# Editing a minibinder against rat peptidyl-prolyl cis-trans isomerase-like 3

Our target was peptidyl-prolyl cis-trans isomerase-like 3 from Rattus norvegicus.

Target sequence: SVTLHTDVGDIKIEVFCERTPKTCENFLALCASNYYNGCVFHRNIKGFMVQTGDPTGTGRGGSSIWGKKFEDEYSEYLKHNVRGVVSMANNGPNTNGSQFFITYGKQPHLDMKYTVFGKVIDGLETLDELEKLPVNEKTYRPLNDVHIKDITIHANPFAQ

Starting minibinder: GESPDEIIRRQEKLFSEMTEENLKAYLILLEDEETGPGEWFAEEHGVTKEQFIEAVKEYLRRLRRRR

Modelled complex:
Amino acid sequence: SVTLHTDVGDIKIEVFCERTPKTCENFLALCASNYYNGCVFHRNIKGFMVQTGDPTGTGRGGSSIWGKKFEDEYSEYLKHNVRGVVSMANNGPNTNGSQFFITYGKQPHLDMKYTVFGKVIDGLETLDELEKLPVNEKTYRPLNDVHIKDITIHANPFAQ
Amino acid sequence: GESPDEIIRRQEKLFSEMTEENLKAYLILLEDEETGPGEWFAEEHGVTKEQFIEAVKEYLRRLRRRR
Repeated sequence: SVTLHTDVGDIKIEVFCERTPKTCENFLALCASNYYNGCVFHRNIKGFMVQTGDPTGTGRGGSSIWGKKFEDEYSEYLKHNVRGVVSMANNGPNTNGSQFFITYGKQPHLDMKYTVFGKVIDGLETLDELEKLPVNEKTYRPLNDVHIKDITIHANPFAQ
Repeated sequence: GESPDEIIRRQEKLFSEMTEENLKAYLILLEDEETGPGEWFAEEHGVTKEQFIEAVKEYLRRLRRRR
């Protein structure tokens, strides 16, 4: 698991390494390399999800730990079925990089299109604080930037 | 191409499982031009993005008219 230390509180995430091994390897390696440090939550849509993980802050950037897009890892057991699901953003099939999002609620239309790789296990009050932040009406970017300050890694089965 | 009504009928299960809030979020996704959930949904359903947007808008209008 990891803890995101954000400007509005901590979010602790359990990652599903067995069912999404490549996605989790990427995510944990990017955490360990400080890749996400300073990233903003660049898109925040109330009732839907909050998105981050682009070091450029534009919504168009980010790269995997391998420097290239990588394949989706779907599972019938991992769905966007509850608040706090953590899933990879993409730009079509097999285009995972570094961007990820956390759902504010059930989003069944995302199932089998975005790789679910984790869930929030502590810090749901931080999601509440994020969800209520004022955003730009057209871009859904928070009016005042909110950052991932740094990340604590509690366990990394891929560390060597 | 395919009309909003034809899309709604072909995708009845998708539409019937979504709340009004889900449909509004889905519309935002379909209109979004950044990386993230949204951009390629229409291709998965065999229509253009514009066709899907119009189908979602039509379904929302139907939900509003039910009362």

Every structure and binding outcome here was predicted by computer, and none was measured.

## p.Glu44Gln

We began with p.Glu44Gln, and its predicted consequence for complex formation was a loss. The edit removed a negative charge from the binder's third helix. Neither version could be placed reliably on the target, so contacts offered no explanation. The starting design remained our reference, the best design so far.

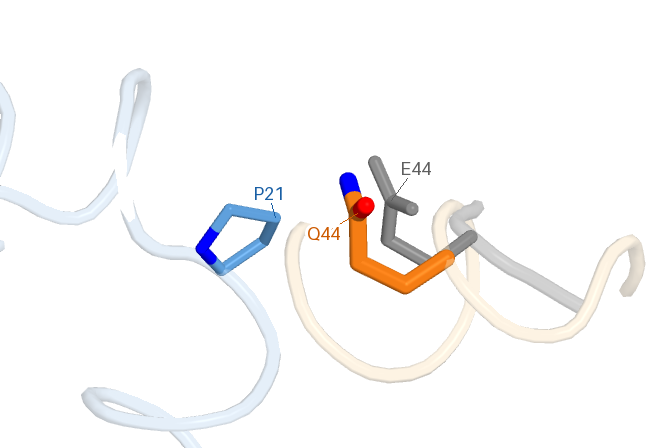
Here p.Glu44Gln appears with target Pro21, the old binder overlaid on the new pose, with the old side chain gray, the new one orange and the target blue. The close-ups each come from a single predicted structure, whose polar contacts are dashed; the description keeps to bonds found in a majority of the models.

## p.Pro37Asn

Think of p.Pro37Asn as a predicted upgrade to binding. A well-defined complex emerged, in which Asn37, early in the binder's third helix, hydrogen-bonded to the backbones of target Asn90 and Gly92 and the side chains of Asn90 and Tyr114, while resting against Asn91. An amide can donate and accept hydrogen bonds, unlike proline's ring, which probably suited this polar loop. This variant became the reference.

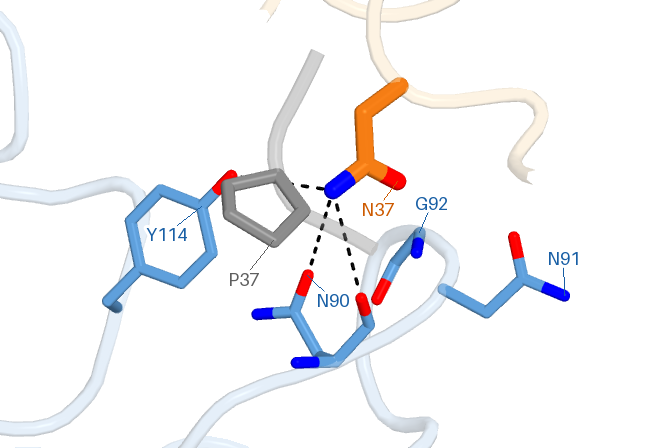
With the old binder overlaid on the new pose, p.Pro37Asn is shown among target Asn90, Asn91, Gly92 and Tyr114.

## p.Glu21Ala, p.Tyr26Phe and p.Phe41Glu

Together, p.Glu21Ala, p.Tyr26Phe and p.Phe41Glu likely left modelled complex formation about the same. In the binder's second helix, position 21 had no lasting contact either way, and Phe26 still met target His109. In the third, Glu41 lost packing against target Tyr114 but gained a salt bridge to Lys113, perhaps an even trade. None of these edits was kept.

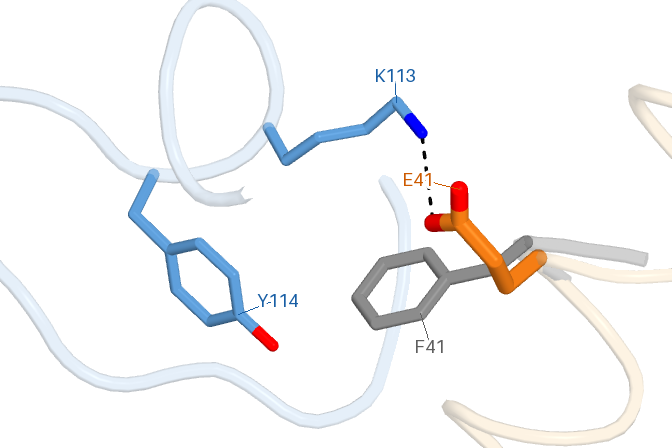
This view shows p.Phe41Glu with target Lys113 and Tyr114.

## p.Glu44Leu

With p.Glu44Leu, predicted binding deteriorated sharply against the reference. Binder Glu44 had formed a salt bridge with target Lys113, which leucine could not do, and the variant had no dependable placement. Glutamine had also fared worse here, suggesting that the charge mattered. Glu44 stayed.

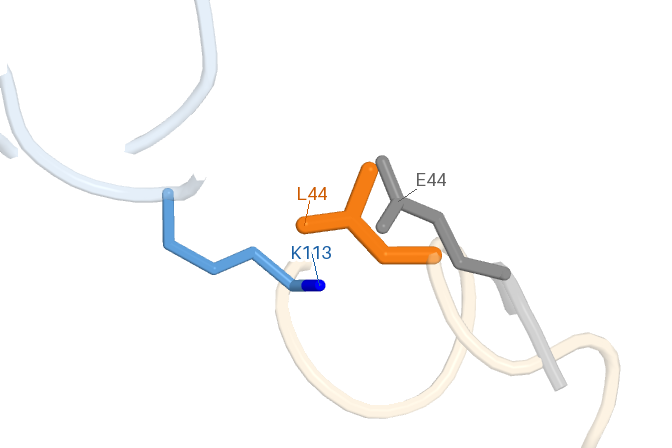
Here p.Glu44Leu appears with target Lys113, the variant overlaid on the earlier design's pose.

## p.Tyr26Ile

A note on p.Tyr26Ile: predicted binding went far down. Binder Tyr26 had leaned against target His109, and with isoleucine the whole arrangement became uncertain. Branching close to the backbone may have fitted this helical site poorly. The edit was dropped.

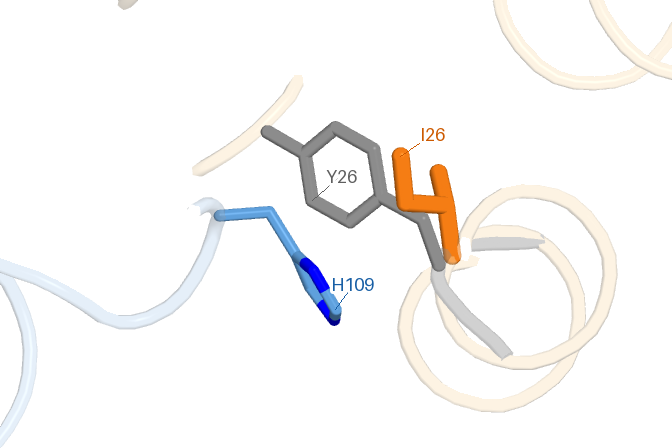
The edit p.Tyr26Ile is drawn beside target His109.

## p.Trp40Glu

With p.Trp40Glu present, the binder's hold was predicted to loosen greatly. Trp40, in its third helix, had covered target Gly92, Pro93 and Lys113. A small, charged glutamate presumably could not replace that broad ring, and no convincing complex remained. Trp40 was retained.

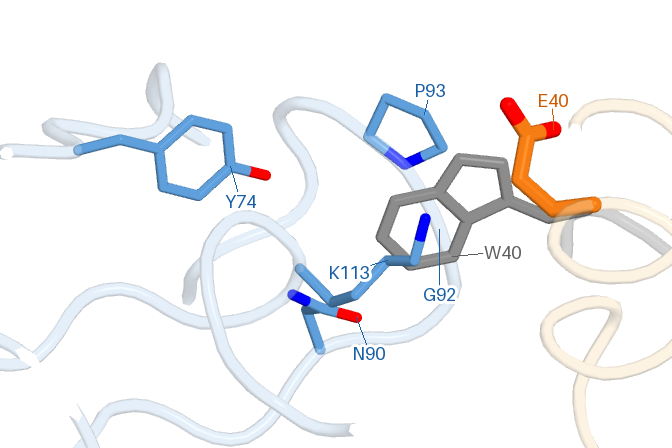
Target Tyr74, Asn90, Gly92, Pro93 and Lys113 are shown around p.Trp40Glu.

## p.Phe41Pro

For p.Phe41Pro, the computed consequence for complex formation was a large loss. Binder Phe41 had rested against target Lys113 and Tyr114, whereas the variant found no clear seat. Proline removed the aromatic ring and may also have distorted the third helix. The reference stood.

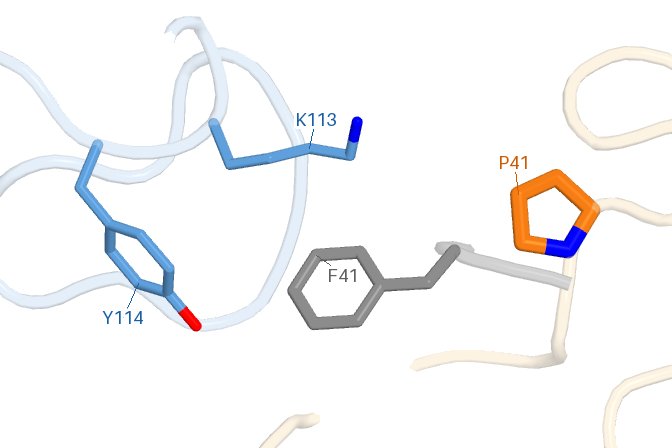
With the variant overlaid on the earlier design's pose, p.Phe41Pro appears beside target Lys113 and Tyr114.

## p.Thr35Tyr and p.Gly36His

Think of p.Thr35Tyr with p.Gly36His as a major downgrade to predicted binding. Where a binder loop entered the third helix, Thr35 had touched target Asn91, and the Gly36 backbone had hydrogen-bonded to it. Docking became unreliable, possibly through crowding, though neither edit could be blamed alone. Both were discarded.

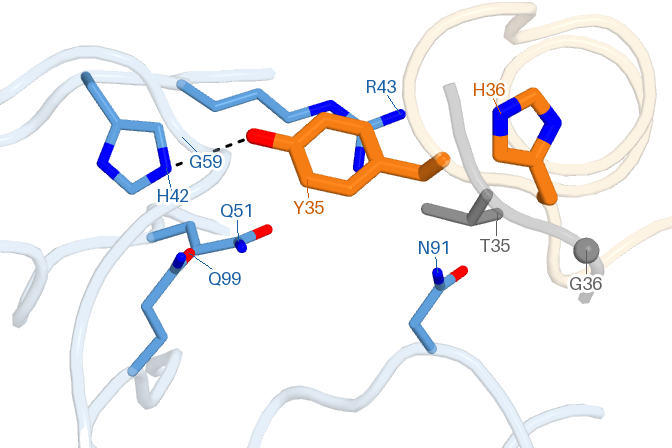
The edits p.Thr35Tyr and p.Gly36His are drawn with target residues including Arg43, Gly59 and Asn91.

## p.Phe41His

By prediction, p.Phe41His strongly favored complex formation. Binder His41 preserved the packing against target Lys113 and Tyr114 and added a hydrogen bond to Tyr114. A ring with polar nitrogens apparently did both jobs.

Elsewhere, binder Glu17 reached target Pro108, binder Trp40 reached target Tyr114, and binder His45 hydrogen-bonded to target Lys113. Binder Asn22 lost its bond to target Gln107, and binder Thr35 and Gly36 lost their hold on target Asn91. This became the reference.

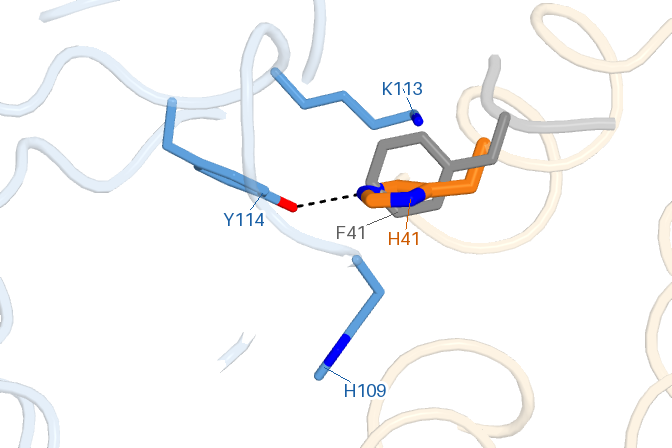
This view shows p.Phe41His with target His109, Lys113 and Tyr114.

## p.Ile28Ala and p.Thr35Phe

With p.Ile28Ala and p.Thr35Phe, computed binding deteriorated badly against the reference. Binder Ile28, in the second helix, had nestled against target Ile45 and Tyr140, while binder Thr35 only grazed target Asn91. Lost hydrophobic contact, added loop bulk or both might explain why the variant had no settled position. Neither edit survived.

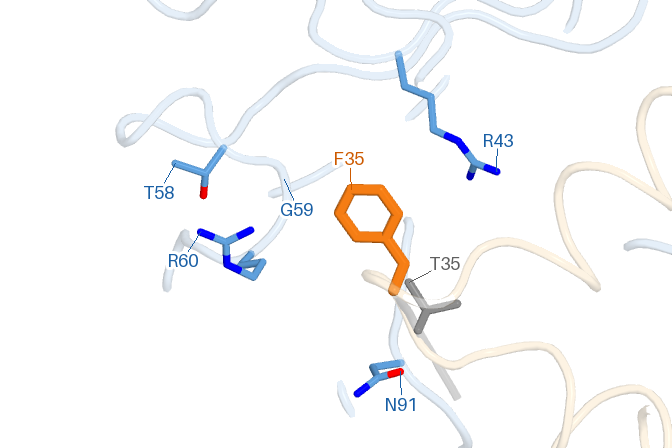
Here p.Thr35Phe appears with target Arg43, Thr58, Gly59, Arg60 and Asn91.

## p.Asn22Asp, p.Ala25Phe and p.Ile28Gln

Note what followed p.Asn22Asp, p.Ala25Phe and p.Ile28Gln: predicted binding fell steeply. Along the binder's second helix, Asn22 had bonded to the backbone of target Lys106, Ala25 had touched target Phe48, and Ile28 had met target Ile45 and Tyr140. Charge, bulk and polarity changed at once, leaving no trustworthy complex and no single culprit. All were rejected.

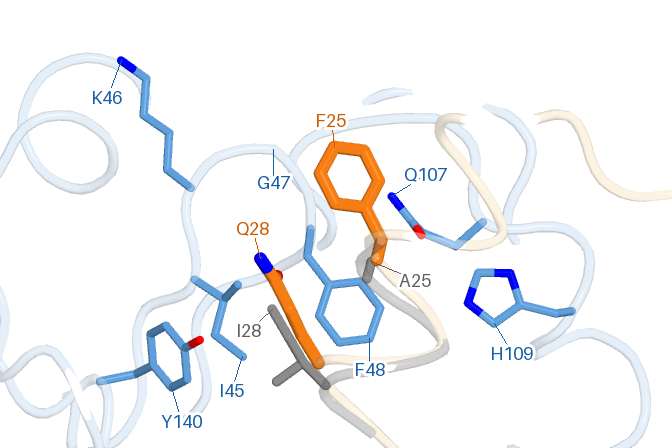
The edits p.Ala25Phe and p.Ile28Gln are shown with target residues including Ile45, Phe48, Gln107 and Tyr140.

## p.Ala25Asn and p.Tyr26Leu

Provided p.Ala25Asn and p.Tyr26Leu were present, the binder's hold was expected to tighten. Binder Asn25 kept the contact with target Phe48 and added hydrogen bonds to Gln107 and the Gly47 backbone. Binder Leu26 still met target His109, so that contact did not require a ring.

Binder Asn37 also regained contacts with target Asn91 and Gly92, while binder Glu17 eased off target Pro108. The new hydrogen bonds offered a plausible explanation, but neither edit was tested alone. Both entered the reference.

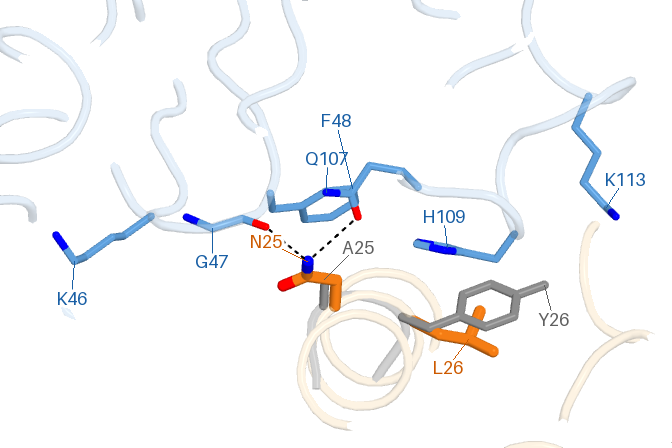
Here p.Ala25Asn and p.Tyr26Leu appear with target residues including Gly47, Phe48, Gln107 and His109.

## p.Glu17Phe, p.Asn37Ser and p.Trp40Gln

For p.Glu17Phe, p.Asn37Ser and p.Trp40Gln, the predicted consequence was a heavy loss in complex formation. Glu17, in the binder's first helix, had merely brushed target Pro108, but binder Asn37 and Trp40 had together engaged target Asn90 through Pro93, Lys113 and Tyr114. Shrinking both may explain why the docking became uncertain, although the effects were not separated. The reference was unchanged.

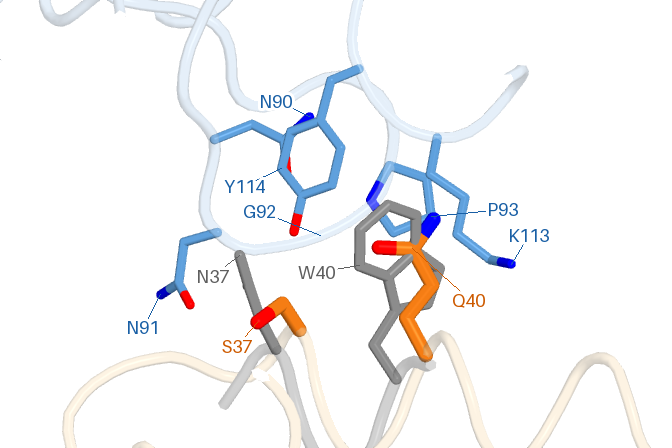
Target Asn90 through Pro93, Lys113 and Tyr114 are drawn with p.Trp40Gln and p.Asn37Ser.

## p.Ile28Phe and p.His41Gln

Think of p.Ile28Phe with p.His41Gln as a downgrade to modelled binding. Binder Phe28 kept target Ile45 and Tyr140 and added Arg43, while binder Leu29 reached target Phe48. Binder Gln41 still touched target Lys113 and hydrogen-bonded to Tyr114, but no longer packed against that tyrosine. Perhaps the missing ring outweighed the additions, or phenylalanine fitted awkwardly. Both edits were set aside.

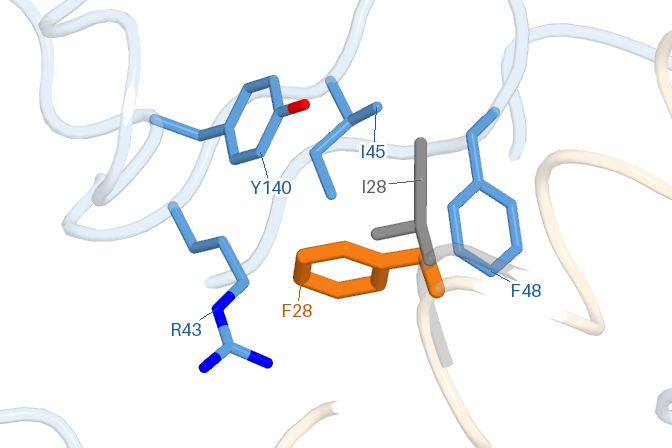
This view shows p.Ile28Phe with target Arg43, Ile45, Phe48 and Tyr140.

## p.Asn22Gln

The edit p.Asn22Gln likely disfavored complex formation, by a wide predicted margin. Binder Gln22 retained the bond to the target's Lys106 backbone and the contact with Pro108, and even reached His109. The contacts therefore did not explain the result. Asn22 stayed.

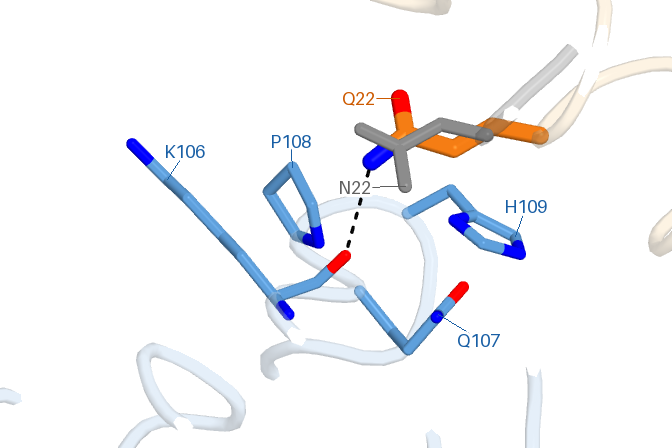
The edit p.Asn22Gln is drawn with target Lys106, Gln107, Pro108 and His109.

## p.Leu14Phe

With p.Leu14Phe, predicted binding held roughly steady against the reference. Leu14, in the binder's first helix, had only skimmed target His109, and phenylalanine made fuller contact. That extra packing apparently added little, and the edit was not kept.

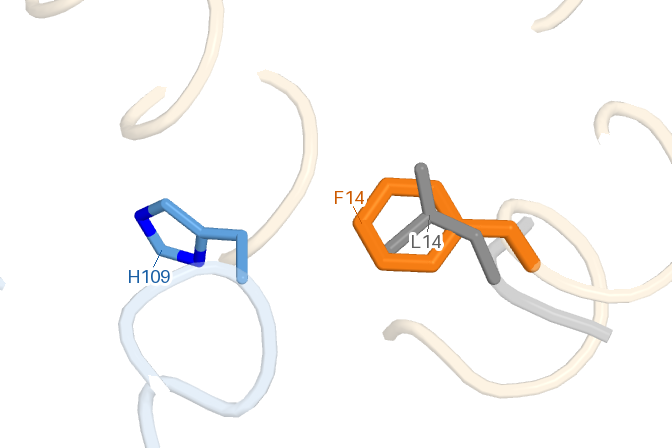
Here p.Leu14Phe appears beside target His109.

## p.Trp40Gly

A note on p.Trp40Gly: computed binding went sharply down. Binder Trp40 had spanned target Asn90, Gly92, Pro93, Lys113 and Tyr114, whereas glycine scarcely reached Gly92 and Pro93. Target Asn91 gained a bond to the binder's Gly36 backbone but lost packing from binder Asn37. As with glutamate, losing the large ring seemed costly, and Trp40 remained.

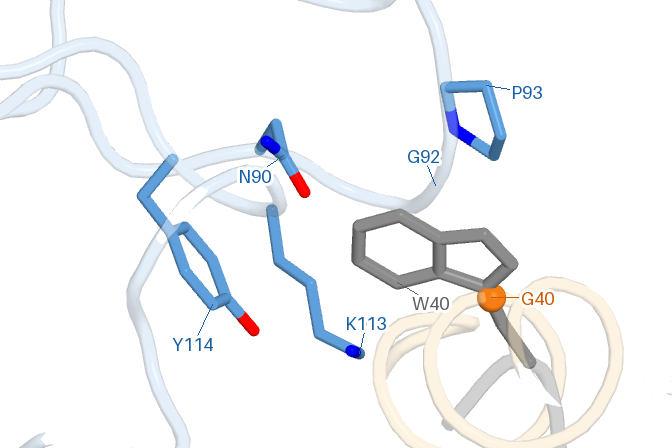
Target Asn90, Gly92, Pro93, Lys113 and Tyr114 are shown around p.Trp40Gly.

## p.Leu14Asp and p.Met18Ile

With p.Leu14Asp and p.Met18Ile present, the binder's hold was predicted to loosen greatly. Binder Asp14 made no persistent contact, where leucine had grazed target His109. In the following binder loop, Met18 had pressed against that histidine, but Ile18 only brushed it and target Pro108. Poorer reach or the new charge may have been responsible. Neither edit was carried forward.

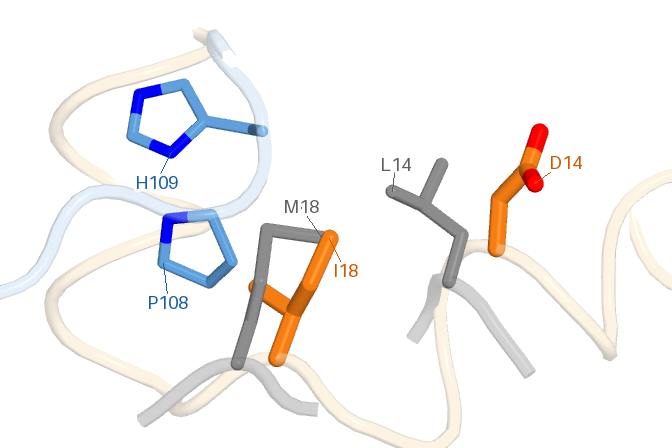
The edits p.Met18Ile and p.Leu14Asp are drawn with target Pro108 and His109.

## p.Met18Leu, p.Leu26Tyr and p.Gly36Pro

For p.Met18Leu, p.Leu26Tyr and p.Gly36Pro, the predicted consequence for complex formation was a gain. Binder Leu18 lay against target Pro108 as well as His109, and the restored Tyr26 maintained its contact with that histidine. Binder Pro36 met target Asn91, where glycine had made no steady contact.

Binder Asn37 also regained a hydrogen bond to target Asn90, while binder Asn22 lost its packing against target Pro108. Proline often suits the start of a helix and may have steadied this one, but no edit could claim the credit alone. All three were kept.

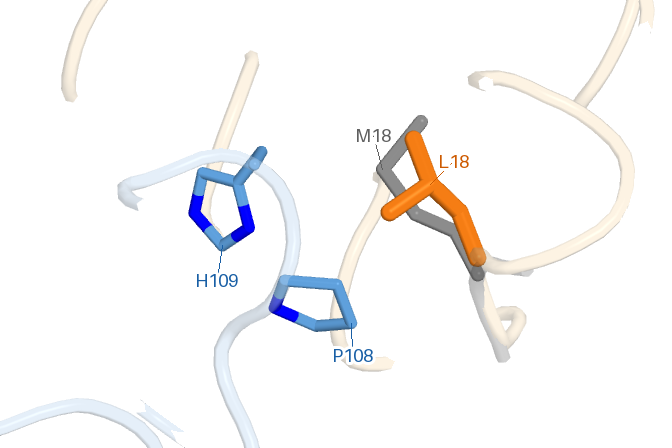
This view shows p.Met18Leu with target Pro108 and His109.

## The resulting design

That variant was the overall best, with far better predicted binding than the start. It carried p.Met18Leu, p.Ala25Asn, p.Gly36Pro, p.Pro37Asn and p.Phe41His.

Final sequence: GESPDEIIRRQEKLFSELTEENLKNYLILLEDEETPNGEWHAEEHGVTKEQFIEAVKEYLRRLRRRR

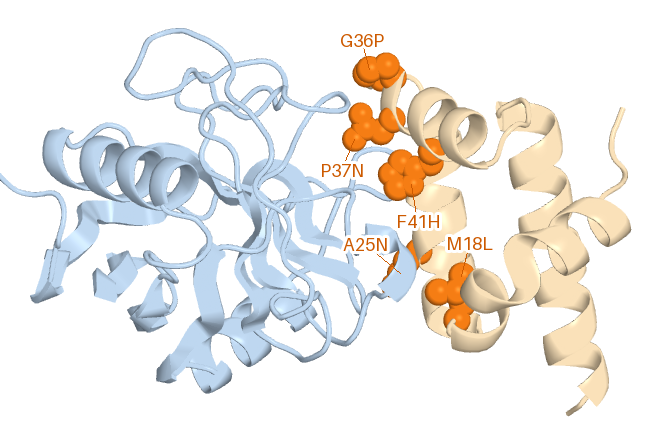
The whole final complex shows the target in pale blue, the binder in pale orange and the side chains that differ from the start as orange spheres.

So what did this target want? On the binder's third helix, the predictions favored an amide at 37 for the target's Asn90 loop, a broad tryptophan at 40, a hydrogen-bonding ring at 41 for target Tyr114, and a negative charge at 44 for target Lys113. Single edits supported each choice.

On the second helix, they favored asparagine over glutamine at 22, and tyrosine over isoleucine at 26, where phenylalanine and leucine appeared tolerable. Combined edits pointed more tentatively to asparagine at 25, isoleucine at 28 for target Ile45 and Tyr140, and, elsewhere, leucine at 18 and proline at 36. Binder Asp32 and Glu34 formed modelled salt bridges with target Arg43 and Arg60, but were never varied.

The predictions argued against shrinking binder Trp40, neutralizing Glu44 or placing proline at 41, and possibly against bulky rings at 35. They favored side chains of suitable shape and chemistry over simply touching more of the target.